Mutating a minibinder against a viral TNase-like protein

The surface this binder covered in the model was made of helical segments and neighboring loops on a TNase-like domain-containing protein from a viral metagenome. It offered leucine and aromatic side chains, exposed backbone, and a scattering of charges. The structures and outcomes described here were all computed, so take them as plausible predictions that no experiment has checked.

Target sequence: MDWDSVNNKTPLFSLDGSFLQCKVVNVYDGDTCKVVFPFSEKMYRWNIRLTGYDTPEMRPPKNQENRELEKQLAYKARDFLTSKVMNTNQLVYIKCGEFDKYGRLLGTLFINKEDEKSINQLMIDEGYGYEYDGGTKKKFISL

Starting binder sequence: HETAREVAKLLSLLEKAIRQLDERPDDGRTPRQARSMRAFLLRNLARMAREYPEATARYARGEFQ

Structure prediction before any mutation:
């Protein structure tokens, strides 16, 4: 053990660039789920934010314009993601990014490890999510 | 299974949202965010037409007004 070699420049823990099989154990909404994969020979549950897109909110504010549309599209997005992961016996591949400011692991999911199109891109292409540019989150459709 | 009336309601909500987006572009979105939202809404219309072609045709004829 060499404690003299560590300091404030020692890297932060990161999974960025990891690519591995995982089991999806929970789908919360169209862009948020939980998966299990091993780290240091132990299985852990990881909170995943699917990167690159947003989905409508499942519980929009009651006074928001287009609230009912947003709710319906949110549930459709969650149901579509759920169906995709259940069709693979919950087993998919994750390409890991960084952790976000809320502690979620940013991730890109693939049904098969050789697939060029991610589940993230499929969500956009099939009309369940919309591209996200990293700015402040805006209300769905507000006037 | 969604009924034809339920499909028609969702189609009308989608068309209204697209109109609102087109009529009020200055709602704090960047042009890229606005294009992304519009494309999302149009993809949803297209999906509803693919999945419910008869209900969509009836909606387009005004049968639910």
């Amino acid at each position: 053990m060499d404690w003299d070699s560590v300091n404030n420049k020692t890297p932060l823990f990161s999974l960025d660039g990891s690519f591995l099989q995982c089991k999806v154990v929970n789908v919360y909404d169209g862009d948020t789920c939980k998966v299990v994969f091993p780290f240091s020979e132990k299985m852990y549950r990881w909170n995943i934010r699917l990167t690159g897109y947003d989905t409508p909110e499942m519980r929009p504010p009651k006074n928001q314009e287009n609230r009912e549309l947003e709710k319906q599209l949110a549930y459709k997005a969650r149901d579509f993601l759920t169906s995709k992961v259940m069709n693979t016996n919950q087993l998919v591949y994750i390409k890991c990014g960084e952790f976000d400011k809320y502690g979620r692991l940013l991730g890109t999911l693939f049904i098969n490890k050789e697939d060029e199109k991610s589940i993230n891109q499929l969500m956009i292409d099939e009309g369940y999510g919309y591209e996200y540019d990293g700015g402040t989150k805006k209300k769905f459709i507000s006037l | 299974h969604e009924t034809a009336r339920e499909v028609a309601k969702l189609l009308s909500l989608l068309e209204k949202a697209i109109r609102q987006l087109d009529e009020r572009p200055d709602d704090g979105r960047t042009p890229r965010q606005a294009r992304s939202m519009r494309a999302f809404l149009l993809r949803n219309l297209a999906r509803m037409a693919r999945e419910y072609p008869e209900a969509t045709a009836r909606y387009a004829r005004g049968e639910f007004q």

The 65-residue binder lay against this surface with two helices and the loop joining them. A script picked the mutations, all in the binder, and each candidate was compared with its parent, the best design up to that point.

1. The first candidate combined A17V and R47M. A17, in helix 1, only grazed the target, while R47, in helix 2, hydrogen-bonded to target Y128 and the backbone of E126 and G127. Predicted binding went down. V17 reached target I141 and M47 still lay against Y128, but the hydrogen bonds were gone. Methionine has no side-chain donors, which may have outweighed the extra packing.

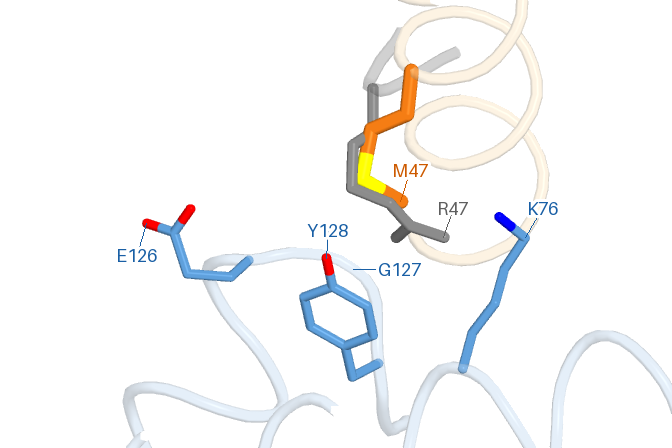
R47M beside target K76, E126, G127 and Y128, with the old side chain gray, the new one orange and target residues blue. Only one of the repeated predictions is pictured each time, with dashes for its possible hydrogen bonds; a bond that most other predictions lack is treated as absent in the text.

2. Next came Q20A and E51I. Q20, in helix 1, hydrogen-bonded to target E65 and N66, and E51, in helix 2, had no stable contact. Relative to the parent, predicted binding deteriorated. A20 merely brushed the target's tail, I141 to L143, and I51 stayed out of contact. Losing the glutamine's hydrogen bonds was a plausible cause, though E51I could have contributed indirectly.

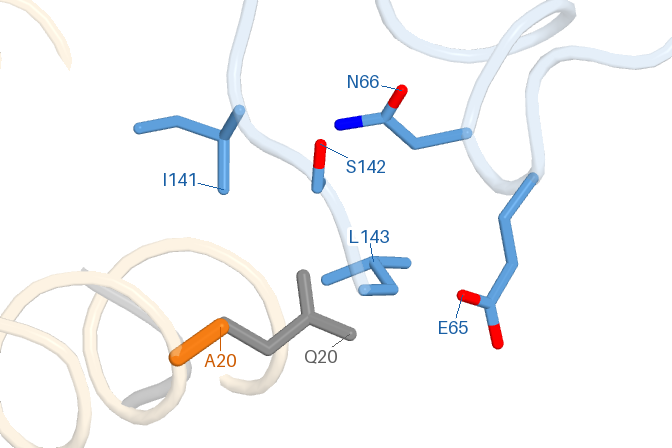
Q20A with target E65, N66, I141, S142 and L143.

3. D27A changed a loop residue that only skimmed target S142. In the model, it left the binder no better or worse at binding. Alanine skimmed the same serine, suggesting that the acidic group had added little, although binder R29 lost its hydrogen bond to the target K139 backbone.

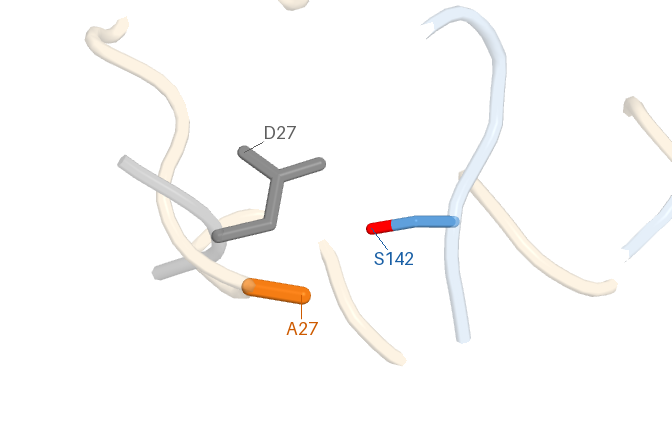
D27A next to target S142.

4. This candidate paired L14I with R47H. L14, in helix 1, rested on target L69, and R47 bonded to the target's E126 to Y128 stretch. Predicted binding fell sharply. I14 hardly reached L69, while H47 kept the bonds to E126 and Y128 but lost the one to G127. Earlier branching at 14 and shorter reach at 47 could both have loosened the fit.

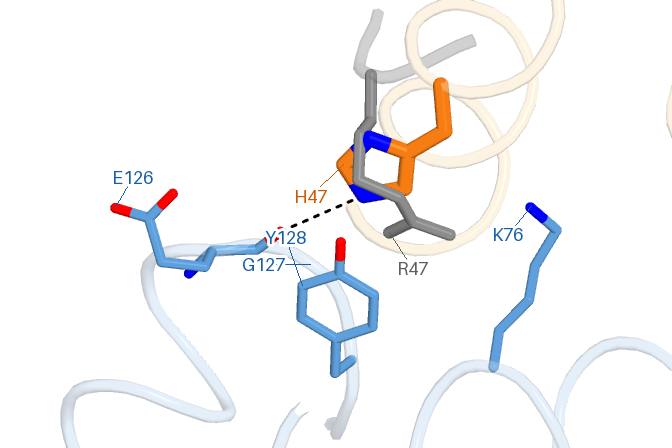
R47H with target K76, E126, G127 and Y128.

5. L13A trimmed a helix 1 leucine that also sat against target L69. Compared with the parent, predicted binding improved, and this candidate became the new parent. A13 still touched L69, binder L10 now joined it, K16 formed a salt bridge with target E65, and R32 settled against target E131. Some packing on the target's tail was lost. Alanine favors helices, and removing bulk may have let this one seat differently.

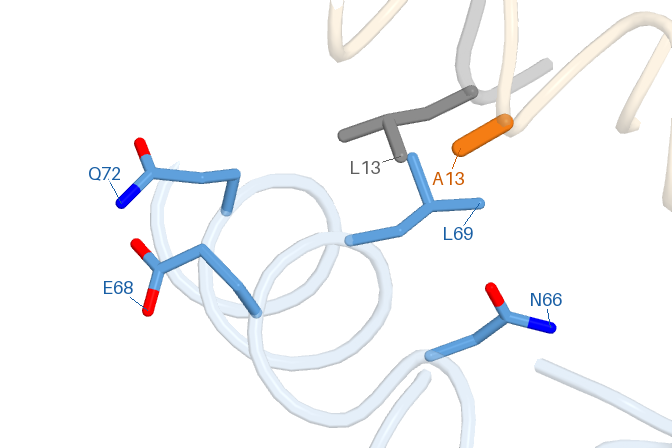
L13A among target N66, E68, L69 and Q72.

6. R29Y and S36N came together. Loop residue R29 hydrogen-bonded to the backbone of target K139, and S36, in helix 2, to that of E131. The pair appeared to make the modelled binder worse at binding. Y29 kept its bond, added another to the target I141 backbone and leaned on K138, but N36 nearly lost touch with E131. Asparagine may have fitted poorly where a small hydroxyl had sat close to the backbone.

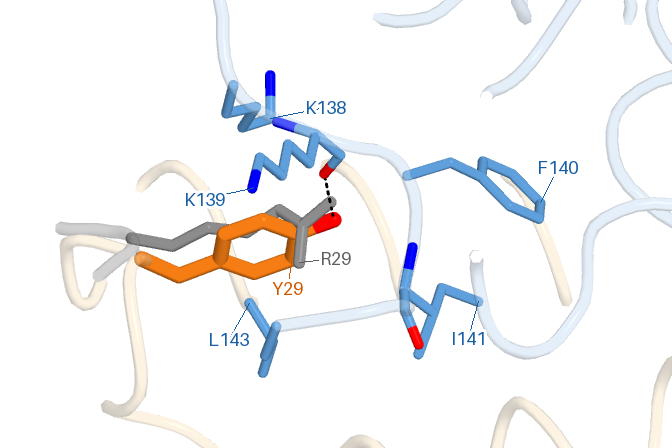
R29Y with target K138 to I141 and L143, the old binder overlaid on the new pose.

7. F40Y added a hydroxyl to the helix 2 ring nestled among target P56, L73, G127 to Y130 and F140. Predicted binding dropped. Y40 kept most of these neighbors but lost F140, and binder L10 came away from target L69 and Q72. A hydroxyl is costly to bury without a partner, so this pocket probably suited the plain ring better.

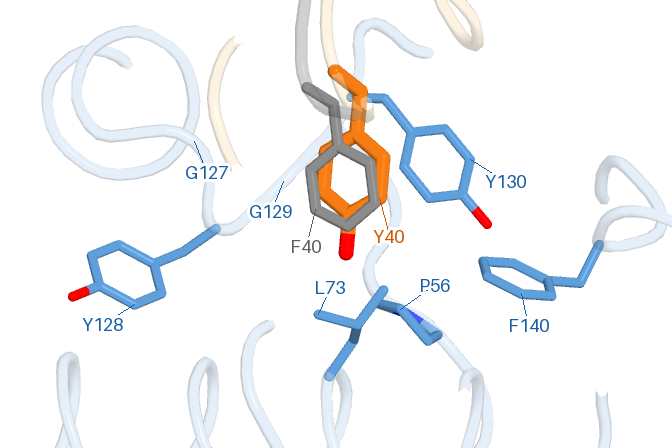
F40Y among target P56, L73, G127 to Y130 and F140.

8. L14Y and M37L altered both helices. L14 touched target L69, and M37 lay on target Y130 and F140. Against the parent, predicted binding weakened. Y14 extended to target L73, L37 exchanged F140 for I141, and binder A13 lost L69. Flexible methionine may have followed the aromatic surface better than leucine, or the tyrosine may have crowded helix 1.

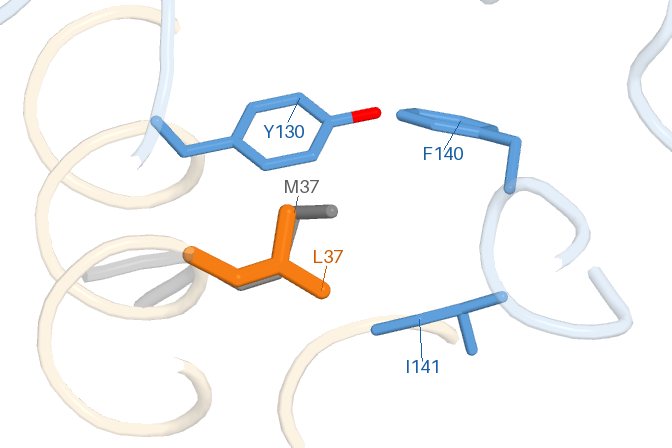
M37L with target Y130, F140 and I141.

9. Q33N shortened a helix 2 glutamine that hydrogen-bonded to target D133. In the model, this left a poorer binder. N33 made only glancing contact with target K138, and helix 1 lost contacts too. The amide chemistry was the same, so the likely problem was that it no longer reached the aspartate.

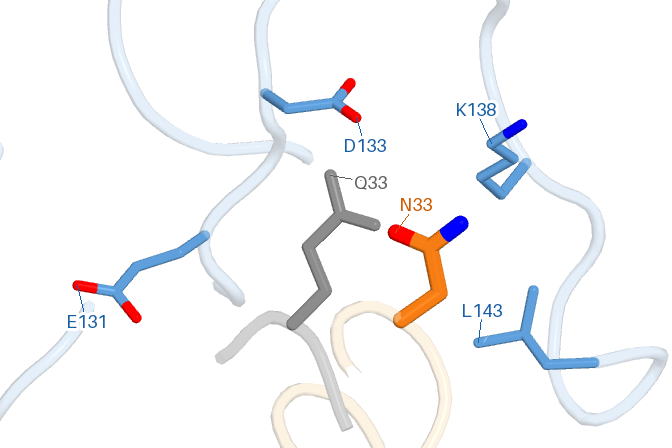
Q33N with target E131, D133, K138 and L143.

10. Q20R was combined with S36A. In this parent Q20 only brushed target E65 and N66, while S36 bonded to the target E131 backbone. Predicted binding went down. R20 lay against target L143 without pairing with E65, and A36 could not make the serine's bond. Binder R32 also lost its packing on E131, so a looser hold there was one possible cause.

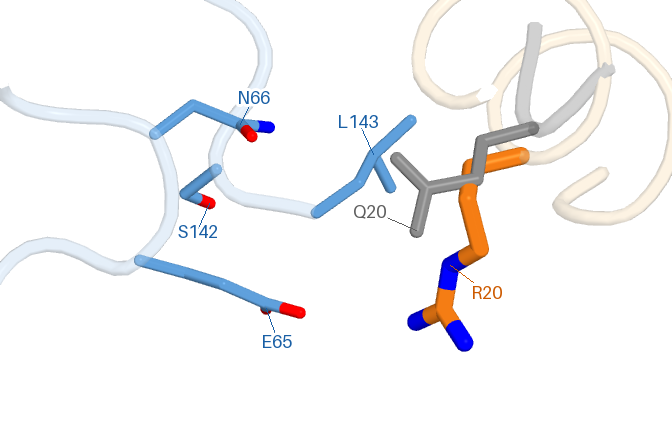
Q20R with target E65, N66, S142 and L143.

11. L14D and R32H replaced the leucine on target L69 and a helix 2 arginine that formed a salt bridge with target E131. Relative to the parent, predicted binding deteriorated badly. D14 remained against L69, and H32 kept a hydrogen bond to E131 without the salt bridge. Setting a charge against a greasy side chain and giving up an ion pair were both likely costs.

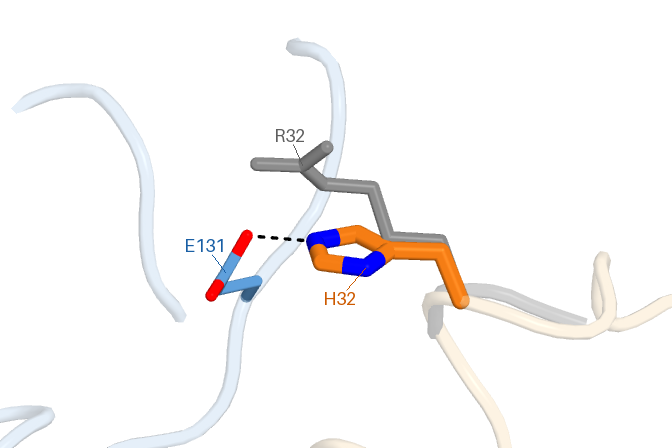
R32H beside target E131.

12. L14M and R32P revisited the same contacts with target L69 and E131. The modelled binder came out much worse at binding. M14 still touched L69, but P32 had no lasting contact with the target. Proline could not pair with the glutamate and may have distorted helix 2, although the methionine's share of the loss was unknown.

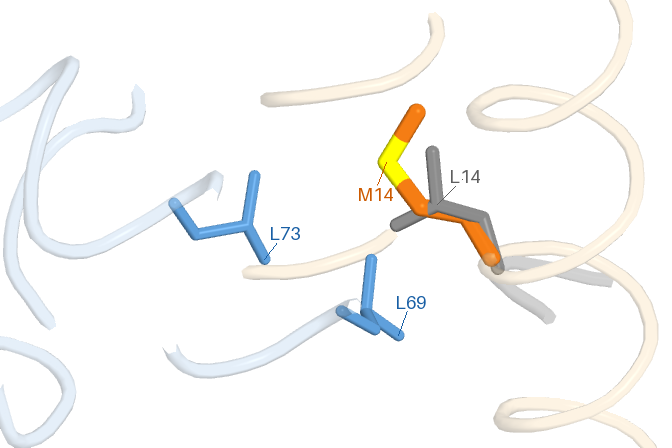
L14M with target L69 and L73.

13. A13H and D27V changed the alanine on target L69 and the loop aspartate, here barely within reach of target K138 and I141. Predicted binding stayed about where it was, and the parent was kept. H13 spread across target E65, N66 and L69, while V27 made no stable contact. Position 13 apparently could hold a larger, polar side chain, so size alone did not explain the L13A result.

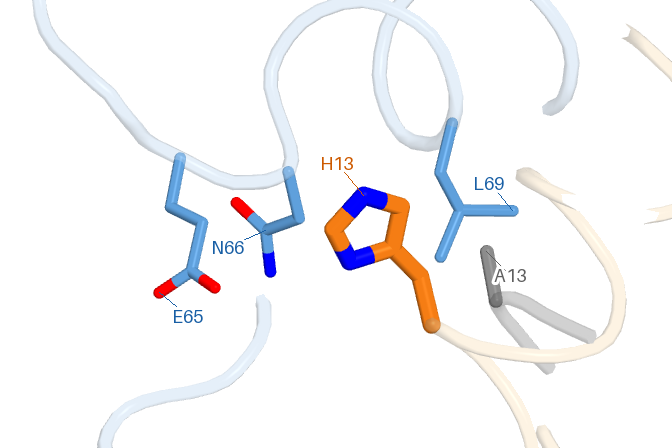
A13H with target E65, N66 and L69.

14. N44Q and R47M both fell in helix 2. N44 touched target L73 and bonded to the G127 backbone, while R47 bonded to the E126 backbone and lay on Y128. Predicted binding declined steeply from the parent's. Q44 kept the asparagine's contacts, and M47 packed against G127 and Y128 with no hydrogen bond. That missing bond probably mattered, but the contacts did not explain so large a loss.

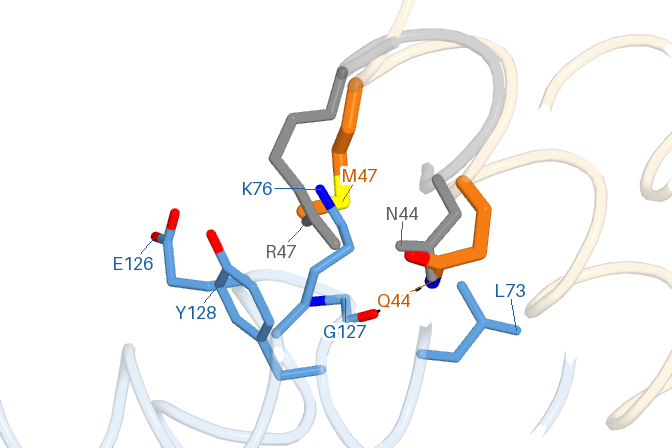
R47M and N44Q with target L73, K76 and E126 to Y128.

15. R29Q and S36A changed the residues bonded to the backbone of target K139 and E131, respectively. In the model, the result bound less well. Q29 preserved its bond, whereas A36 only grazed target Y130 and E131. Every candidate that replaced S36 had lost that bond and fared worse, which suggested a role for the hydroxyl, though each carried a second mutation.

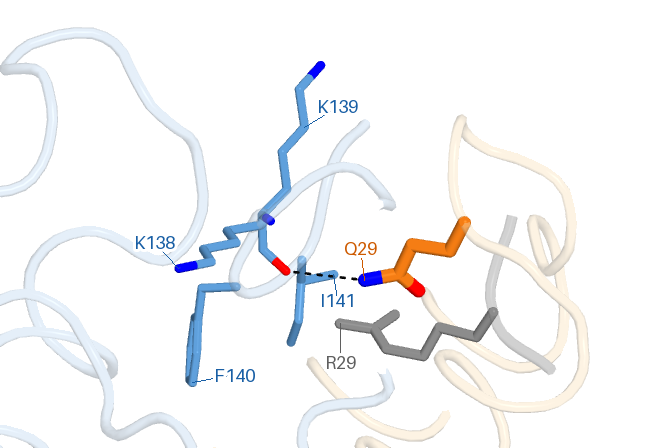
R29Q with target K138, K139, F140 and I141.

16. R47I, on its own, replaced the arginine that bonded to the target E126 backbone and lay along Y128. Predicted binding fell. I47 scarcely touched either residue. This isolated a cost at position 47, probably because a short, branched hydrocarbon offered neither arginine's reach nor its hydrogen-bond donors.

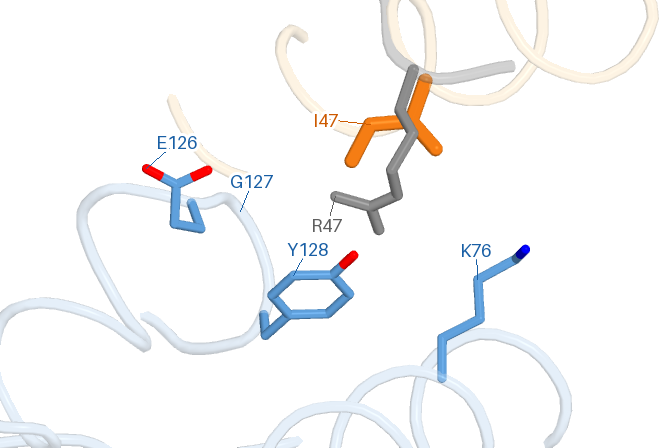
R47I with target K76, E126, G127 and Y128.

17. A17S came with N44K. A17 had no consistent target contact in this parent, and N44 sat against target L73 while bonding to the G127 backbone. Predicted binding was far poorer than the parent's. The model could not place this binder reliably, so its contacts could not be read. A long, positive side chain near target L73 and K76 might have been unwelcome, but that was only a guess.

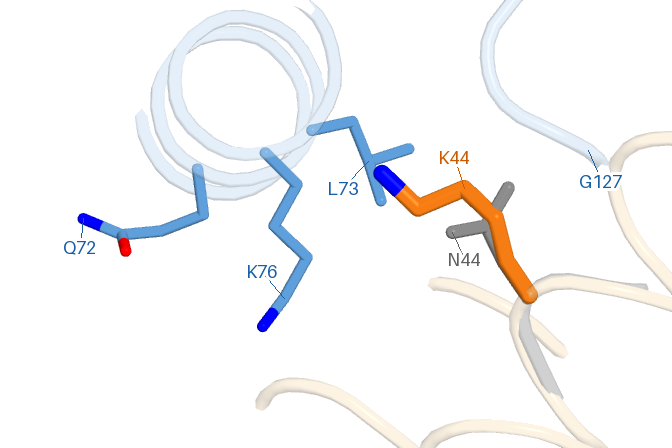
N44K with target Q72, L73, K76 and G127, the variant overlaid on the earlier design's pose.

18. E2M changed a residue near the binder's N-terminus that had formed a salt bridge with target K76 in the starting design but only brushed Q72 in this parent. It left the modelled binder about equally good at binding, and the parent stayed. M2 made no lasting contact, suggesting that this end contributed little.

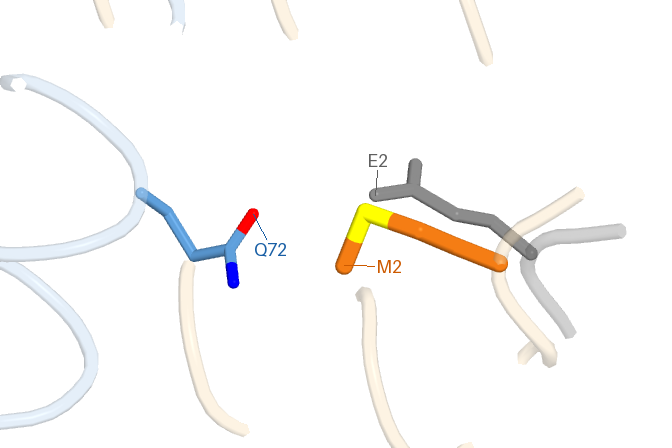
E2M near target Q72.

19. L10F was paired with A34R. L10, in helix 1, rested on target L69 and Q72, and A34, in helix 2, had no stable contact. Predicted binding went up, and both mutations were kept. F10 covered target L73 and K76 as well as L69 and Q72, while R34 stayed off the target. Binder R24 took over from K16 in pairing with target E65. The broader ring plausibly covered the target helix better, but neither mutation was tested alone.

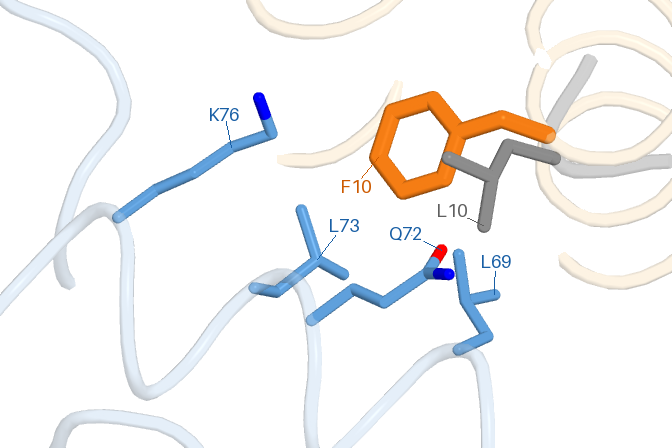
L10F with target L69, Q72, L73 and K76.

That candidate was the best overall. It carried L10F, L13A and A34R, had a confidently modelled interface, and was predicted to bind far better than the starting design.

Final binder sequence: HETAREVAKFLSALEKAIRQLDERPDDGRTPRQRRSMRAFLLRNLARMAREYPEATARYARGEFQ

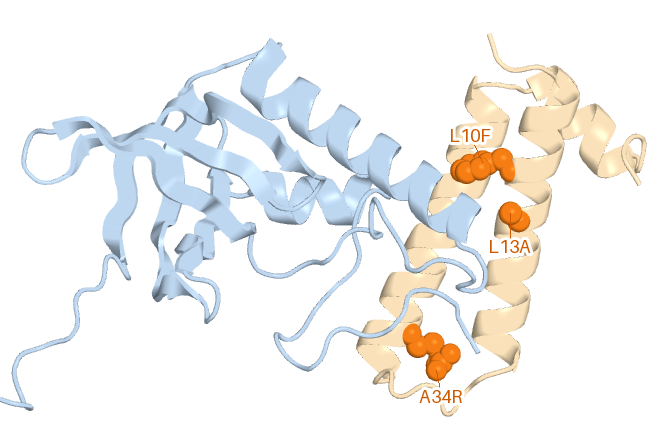
The final complex, with the target pale blue, the binder pale orange and side chains that differ from the start as orange spheres.

For this target, the predictions favored nonpolar packing flanked by well-placed hydrogen bonds. On binder helix 1, that meant F10, A13 and L14 against the target helix around L69. Alanine did better than leucine at 13, and histidine seemed tolerated. Every replacement of L14 fared worse, though always alongside another mutation. Binder Q20 and R24 supplied polar partners for target E65, with Q20 also bonding to N66.

On helix 2, the predictions favored phenylalanine at 40 in the pocket around target P56, L73 and Y130, with M37 on the adjoining aromatics. They also favored side chains able to donate hydrogen bonds to exposed target backbone, with S36 at E131, N44 at G127 and R47 at E126. Binder R32 complemented target E131, and glutamine beat asparagine at 33, although its bond to target D133 was not seen in the final model.

The clearest things to avoid, each predicted to weaken binding alone, were a hydroxyl on the ring at 40, a shorter amide at 33 and isoleucine at 47. Paired mutations also argued against a charge at 14, proline at 32 and longer side chains at 44. Binder positions 2 and 27 looked the most forgiving.